Designing a minibinder for a DUF6968 domain

How does a small protein hold on to a surface that is partly oily and partly polar? The target, a DUF6968 domain-containing protein from Sphingomonadaceae, offers a site where leucines and tryptophans lie among hydroxyl groups and charges, spread over helices, strands and loops. A binder has to cover the former without stranding the latter away from water. All structures and effects described here come from a computational model, and none has been verified by experiment.

The target sequence: MAGTGALPFVERVFEFDGGTLPVRFHTPVLQPGGEFRCYYCIEWPHGAKWKHACGLDGLQALILAMRSVHTLLIAHDLYSAGLLTWCDSADLDLPPAWPPYEPPSSD

The starting binder, of 93 residues: SSSNLTREEIKEIGERIAAKVEELLKEQGAKAKAELPPDPSFANLIEIEISYSKPPSMKEIWEGAKKVAEVVSKYLVSIELAPNRQVVVLIVR

Predicted complex (target, then binder):
């Protein structure tokens, strides 16, 4: 598995439908094409799902991976049902699915 | 954020958004199509897959993603980036 060649370095375990939903991120890795790739895994009850994000550097790849996780979790029907939480809150404390655009104050 | 839209209505929204994205990025040779996930847990999710005939740089993909976000902001949740393709993920509300 492409994700198993890089060690996981961080995880968060969400509350999900009376149980847990582990999500793990792996260290971003420079690819032969020049992009950085950050693999991550969402351990859905019906089967773990491996995905990745790419970026211009490792930090961007990691941030985009976290945004992708945030998107998938808030899109799940159990999230709107209040059954997907962290620390018993609907605030999952992940980067926004897309960076919020601040109203320009100087522009 | 609950929705009363049918799957057909969501598909029609996705096709209109894909057409907008394709037009926005046509100078880059982009093609876009809407995919609805088969998993019923994601009933209000639309994925717009964007592919390119010429491989753009990651910087060009990032700049294109910002343009797409401005056009589809009502529905936009995230844009996934990968070499030679983007996936725009939308929640219909």
């Amino acid at each position: 598995m492409a994700g198993t060649g890089a060690l996981p370095f961080v995880e968060r375990v969400f509350e999900f439908d009376g149980g847990t939903l582990p999500v793990r991120f792996h260290t971003p890795v420079l690819q032969p094409g020049g992009e950085f790739r950050c693999y991550y895994c969402i351990e859905w009850p019906h089967g773990a799902k491996w995905k990745h994000a790419c970026g211009l550097d490792g930090l961007q790849a990691l941030i985009l991976a976290m945004r992708s996780v945030h998107t998938l979790l808030i899109a799940h029907d159990l999230y709107s049902a209040g059954l997907l939480t962290w620390c018993d809150s609907a605030d999952l404390d992940l980067p926004p699915a897309w960076p919020p655009y601040e109203p320009p104050s100087s522009d | 954020s609950s929705s009363n839209l049918t799957r057909e209505e969501i598909k029609e929204i996705g096709e209109r958004i894909a057409a907008k994205v394709e037009e926005l990025l046509k100078e880059q040779g982009a093609k876009a199509k809407a995919e609805l996930p088969p998993d019923p847990s994601f009933a209000n999710l639309i994925e717009i897959e964007i592919s390119y005939s010429k491989p753009p740089s990651m910087k060009e993909i990032w700049e294109g993603a910002k343009k797409v976000a401005e056009v589809v902001s009502k529905y936009l949740v995230s844009i996934e980036l990968a070499p030679n393709r983007q996936v725009v993920v939308l929640i219909v509300r």

Each trial makes a substitution in the template, meaning the best binder so far, and is judged against it.

Binder Val89, on the fourth strand, rests against Thr71 in a target helix. What is the verdict on p.Val89Leu? Beneficial, the model predicts. Leu89 keeps Thr71 and also reaches target Leu72, so the extra carbon probably buries more nonpolar surface. This variant becomes the template.

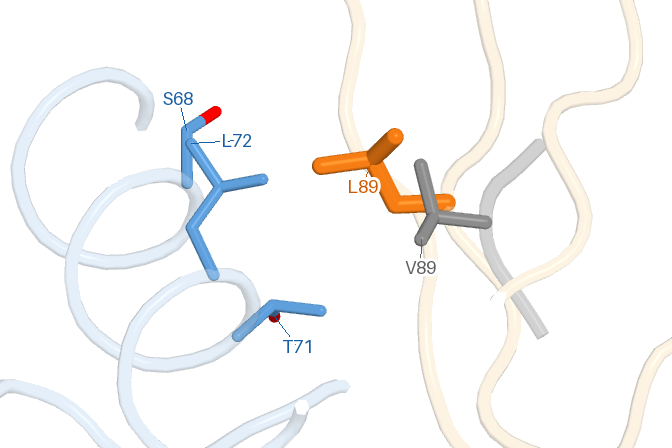
Binder p.Val89Leu near target Ser68, Thr71 and Leu72, with the old side chain gray, the new one orange and target residues blue. Here and below, any dashes link polar atoms that lie close in one sampled model; a bond that most other predictions lack is treated as absent in the text.

Binder Ile79, on the third strand, touches target Trp98 in the starting design but has no consistent partner in the template. How does p.Ile79Thr rate as a modification? Very harmful, most likely. The model no longer places the binder with any confidence. A hydroxyl may be unwelcome where a hydrocarbon side chain helps to support the strand.

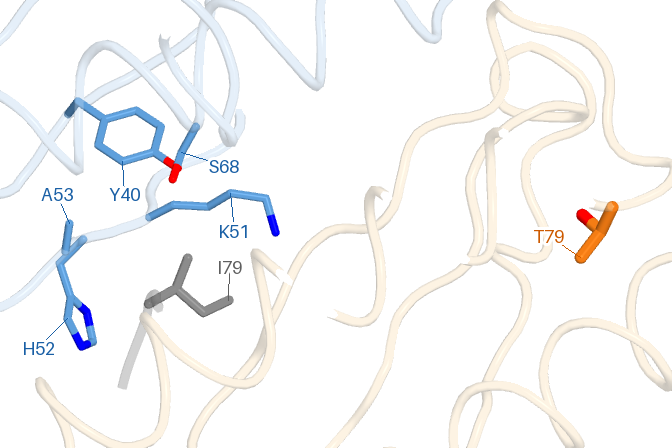
The p.Ile79Thr variant laid onto the earlier pose, with target Tyr40, Lys51, His52, Ala53 and Ser68.

Next door, binder Ser78 also lacks a lasting target contact in the template. Is p.Ser78Trp an upgrade? No, a predicted downgrade. Trp78 lies against target Ala53, Leu64, Arg67, Ser68 and Thr71 and hydrogen bonds to Ser68, while binder Leu76 picks up target Ile74 and Ala97. These gains do not explain the loss, though so large a ring may keep the strand from seating well.

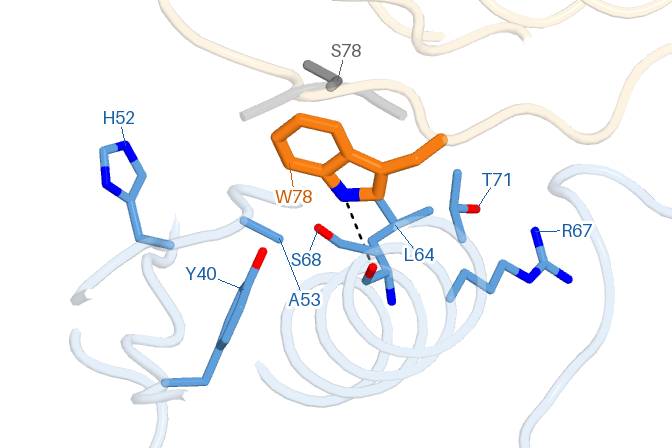
Binder p.Ser78Trp, old binder overlaid on the new pose, with target residues including Ala53, Leu64, Arg67, Ser68 and Thr71.

If the binder carried p.Ile79Arg, replacing that isoleucine with no regular target partner, would binding get stronger? No, it is expected to weaken instead. Arg79 only grazes target Ala53, Leu64 and Ser68, and binder Trp62 and Lys66 lose their hold on target Trp98. A long, charged side chain seems to disturb the packing around that tryptophan.

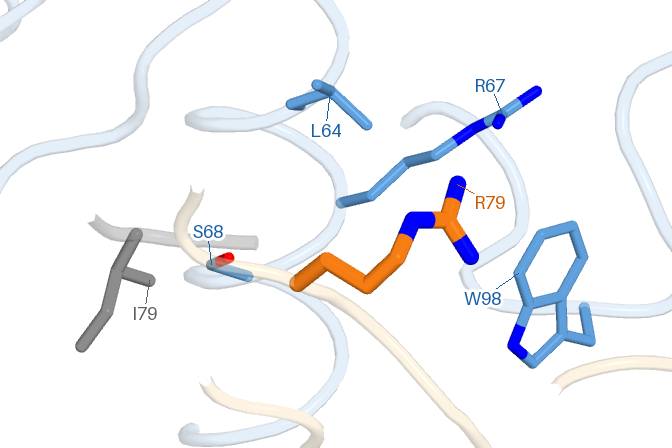
Binder p.Ile79Arg, old binder overlaid on the new pose, with target Leu64, Arg67, Ser68 and Trp98.

Binder Ser41, in a loop, leans on target His76 and shares a backbone hydrogen bond with target Asp77. How, does p.Ser41Gly change binding? It erodes predicted binding. The backbone bond survives but the His76 contact goes, and a new salt bridge from binder Asp39 to target Lys49 does not make up the difference. Glycine may also leave the loop too flexible.

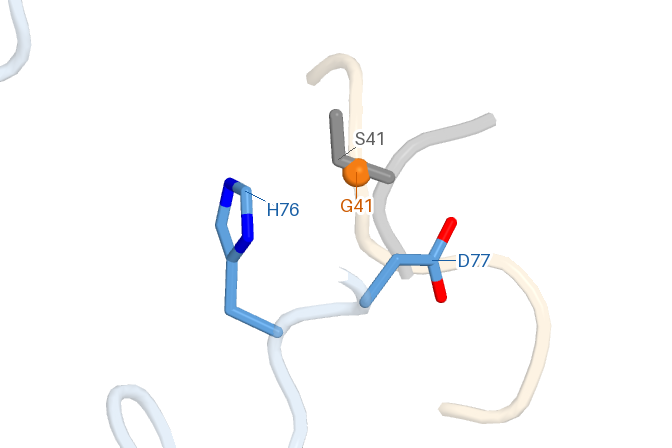
Binder p.Ser41Gly beside target His76 and Asp77.

Binder Ser1, at the amino terminus, makes no sustained contact with the target. What is the verdict on p.Ser1Val? Neutral, by prediction. Val1 finds no partner either, as might be expected of a free chain end. Binder Leu76 gains contacts with target Ile74 and Ala97, to no evident benefit, and the template keeps its serine.

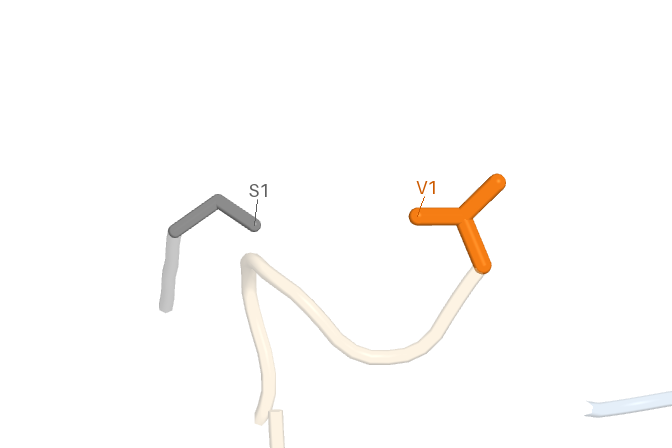
Binder p.Ser1Val, old binder overlaid on the new pose, with no target residue near enough to draw.

Binder Leu76, in the loop before the third strand, just brushes target Trp98. How does p.Leu76Met rate? Neutral, most likely. The binder shifts its position, Met76 settles against target Thr71, Ile74, Ala97 and Tyr101, and binder Glu80 forms a hydrogen bond to target Tyr40. More nonpolar contact at this position apparently brings no net gain, and the substitution is not kept.

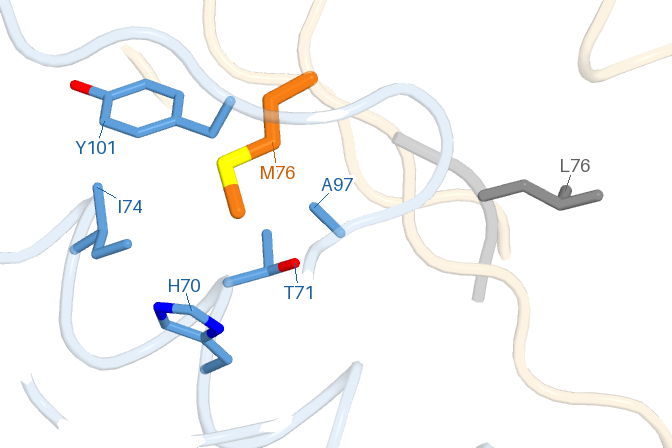
Binder p.Leu76Met, old binder overlaid on the new pose, with target His70, Thr71, Ile74, Ala97 and Tyr101.

Binder Ile79 still has no firm contact across the interface. Is p.Ile79His an upgrade? No, the model sees a large downgrade. His79 finds no stable partner, the binder moves, and contacts are lost between binder Lys66 and target Trp98 and between binder Ile91 and target Thr71 and Ile74. A flat, polar ring probably fits badly in the isoleucine's space, with effects that spread to its surroundings.

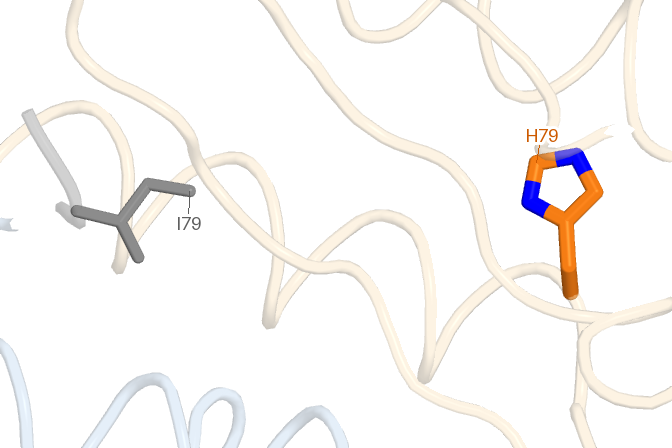
Binder p.Ile79His, old binder overlaid on the new pose, with no target residue near enough to draw.

If the binder carried p.Ser41Thr, altering the serine that touches target His76 and bonds to the Asp77 backbone, would binding get stronger? No, the prediction is that it would weaken. Thr41 preserves both interactions and adds packing against Asp77. Elsewhere, binder Leu76 meets target Ile74 and Ala97, and binder Val77 meets target Trp98. The contacts offer no explanation, but a branched side chain may strain the loop. With glycine also faring worse, serine looks like a close fit.

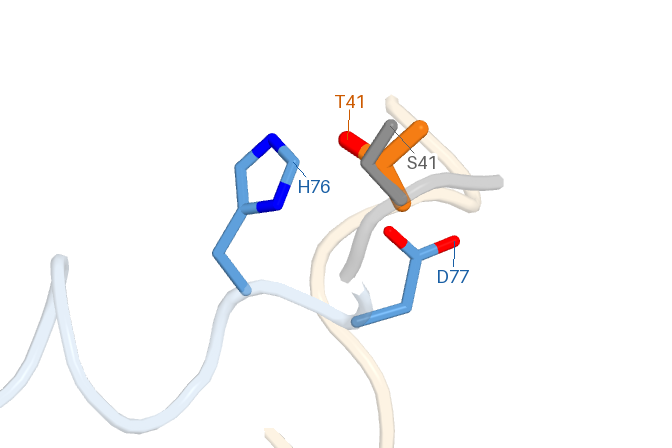
Binder p.Ser41Thr beside target His76 and Asp77.

How does p.Ile79Val, which trims a carbon from the isoleucine that lacks a constant target partner, change binding? It leaves modelled binding about as it is. Val79 makes only glancing contact with target Leu64. Valine has nearly the shape of threonine, yet is tolerated where threonine, arginine and histidine are not, which suggests that this position needs to be nonpolar. The template retains isoleucine.

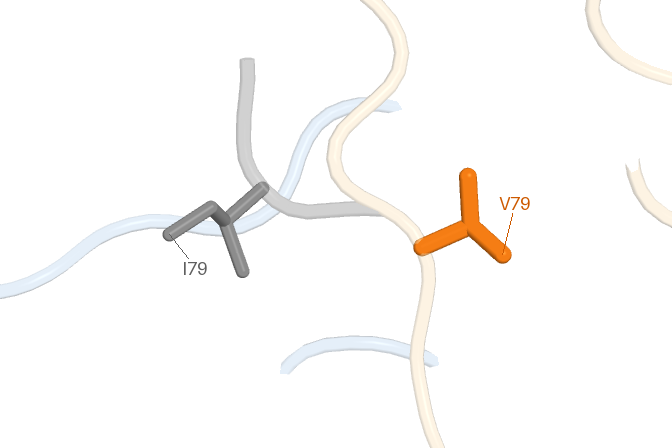
Binder p.Ile79Val, old binder overlaid on the new pose, with no target residue near enough to draw.

Binder Leu76 has only its faint contact with target Trp98. What is the verdict on p.Leu76Glu? Strongly beneficial, in the model. Glu76 itself merely skims target Ile74 and Ala97, and binder Lys66 lets go of target Trp98. However, binder Glu80 now hydrogen bonds to target Tyr40 and Ser68 and packs against that serine. The gain may be indirect, with a water-friendly residue in the loop letting the third strand settle. The Tyr40 bond also appears with methionine, so it is unlikely to be the whole reason. The template now carries Glu76 along with Leu89.

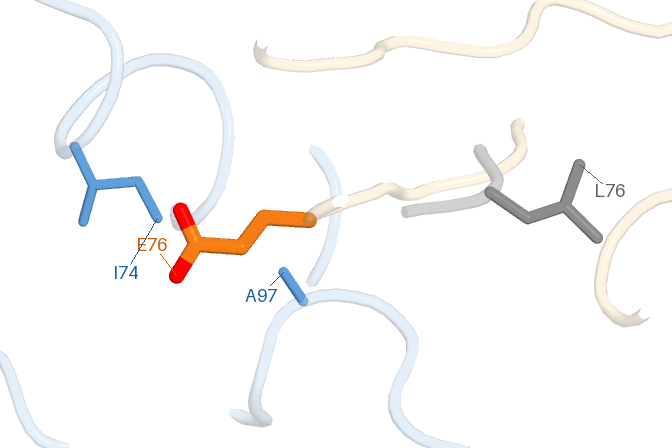
Binder p.Leu76Glu, old binder overlaid on the new pose, with target Ile74 and Ala97.

Binder Ala69, on the second helix, sits against target Trp98. How does p.Ala69Phe rate? Harmful, most likely. Phe69 keeps Trp98 and extends to target Pro99, so lost contact is not the explanation. The small alanine may leave room for the tryptophan that a phenyl ring takes away.

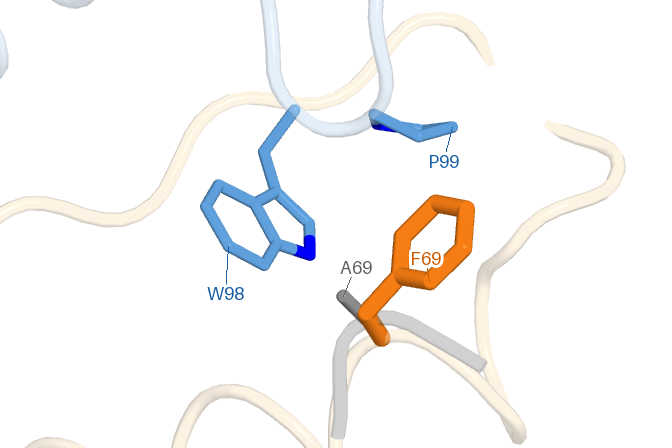
Binder p.Ala69Phe beside target Trp98 and Pro99.

Binder Leu81, on the third strand, packs against target Leu64 and makes a backbone hydrogen bond with target Cys54. Is p.Leu81Phe an upgrade? No, it is computed to be a steep downgrade. Phe81 keeps both interactions and reaches target Trp98, while binder Met58 gains target Leu56 and binder Ala69 gains target Pro99. But binder Glu80 and Leu89 both part from target Ser68, and the hydrogen bond to it is lost. The larger ring plausibly levers the binder's sheet away from the target helix.

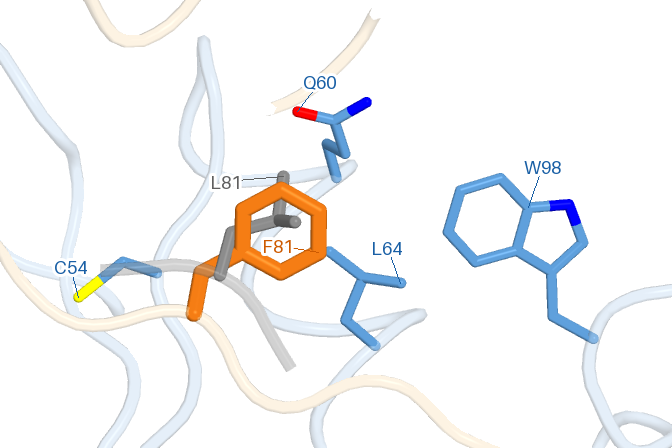
Binder p.Leu81Phe among target Cys54, Gln60, Leu64 and Trp98.

Binder Leu45, on the second strand, covers target Ala75. If the binder carried p.Leu45Glu, would binding get stronger? No, it is predicted to weaken sharply, and no reliable bound arrangement emerges. An alanine offers a carboxylate neither a charge partner nor a side-chain hydrogen bond, so burying glutamate here is probably costly.

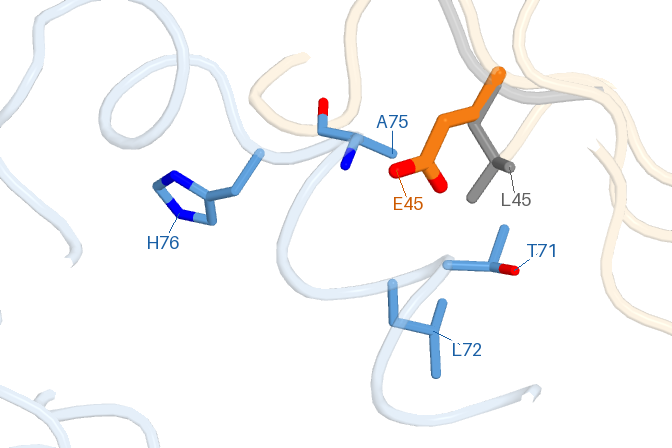
The p.Leu45Glu variant laid onto the earlier pose, with target Thr71, Leu72, Ala75 and His76.

Binder Glu76 lightly touches target Ile74 and Ala97. How does p.Glu76Gln change binding? It leaves predicted binding roughly where it is. Gln76 rests on Ile74, and binder Arg93 gains a hydrogen bond to target Ser80. Since the uncharged amide does about as well, the advantage over leucine and methionine seems to lie in polarity more than in negative charge. Glutamate stays in the template.

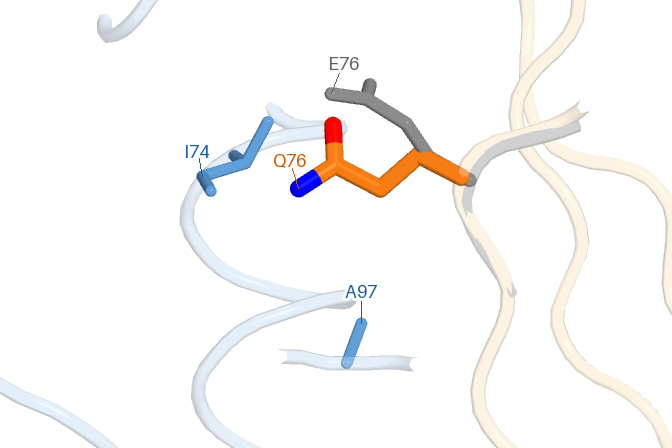
Binder p.Glu76Gln beside target Ile74 and Ala97.

What is the verdict on p.Ala69Met, at the binder alanine that adjoins target Trp98? Detrimental, the model suggests. Met69 still touches Trp98, binder Lys66 regains its contact with that ring, and binder Glu80 forms a salt bridge with target Lys51. None of this accounts for the decline. As both a flexible chain and a rigid ring do worse than alanine, size is the likely problem.

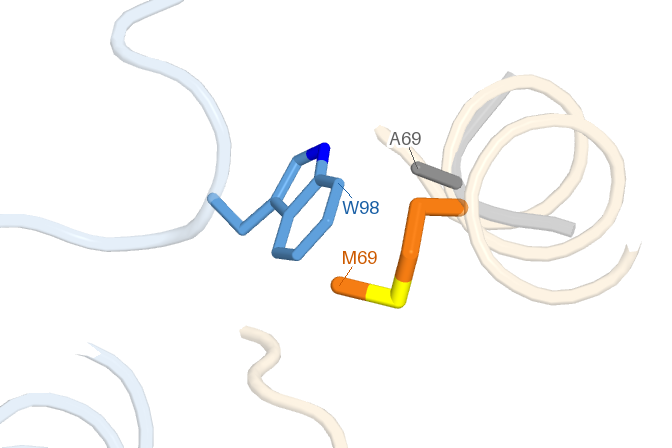
Binder p.Ala69Met beside target Trp98.

Binder Ala43, in the same loop as Ser41, has no persistent target contact. How does p.Ala43Pro rate? Neutral, most likely. Pro43 meets target Asp77, binder Ala69 reaches target Pro99, and binder Glu76 reaches target Tyr101. The loop seems to accept the stiffer residue without profiting from it, and the template is unchanged.

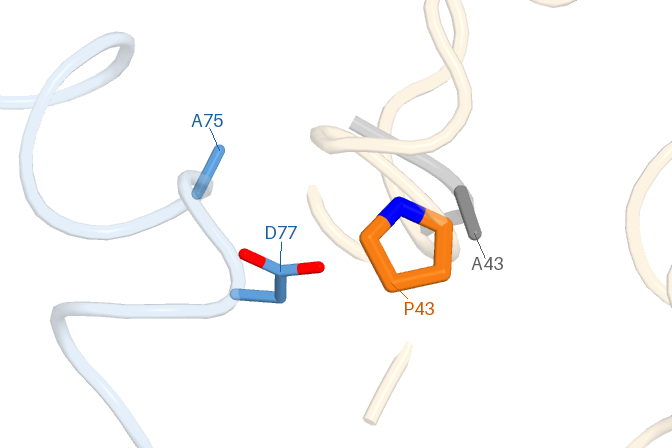
Binder p.Ala43Pro beside target Ala75 and Asp77.

The best design overall carries p.Val89Leu and p.Leu76Glu. It is predicted to be far better than the starting binder, and its interface is modelled with confidence.

Its sequence: SSSNLTREEIKEIGERIAAKVEELLKEQGAKAKAELPPDPSFANLIEIEISYSKPPSMKEIWEGAKKVAEVVSKYEVSIELAPNRQVVLLIVR

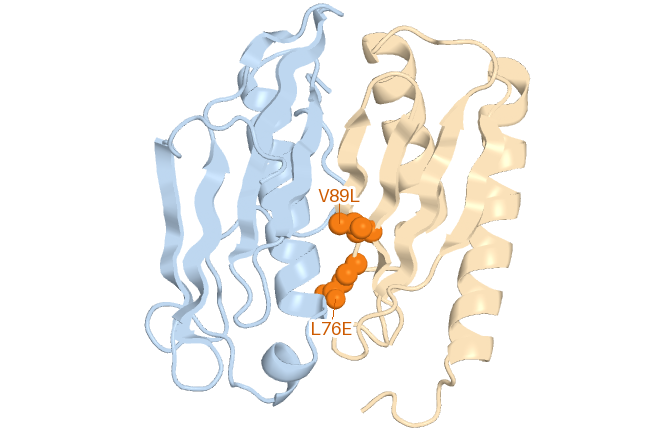
The whole final complex, with the target pale blue, the binder pale orange and the side chains that differ from the start as orange spheres.

What, then, does this target want from a binder? The predictions favor nonpolar cover for the helix bearing target Thr71, Leu72, Ile74 and Ala75, supplied by binder Leu45, Leu89 and Ile91, with leucine preferred to valine at 89. Around target Trp98 they favor a small alanine at binder position 69 and isoleucine or valine at 79, alongside binder Trp62 and Val77. Binder Phe42 and Met58 add packing at target Trp44 and Cys54 respectively, although neither is varied here.

Backbone hydrogen bonds join binder Ser41, Val77 and Leu81 to target Asp77, Trp98 and Cys54, in that order. Among the residues tried, the model prefers serine at binder positions 41 and 78, leucine at 81, and polar glutamate or glutamine at 76, in an arrangement where binder Glu80 bonds to target Tyr40 and Ser68. It disfavors a negative charge at binder position 45, polar side chains at 79, and added bulk at 69, 78 or 81, even when that bulk touches more of the target.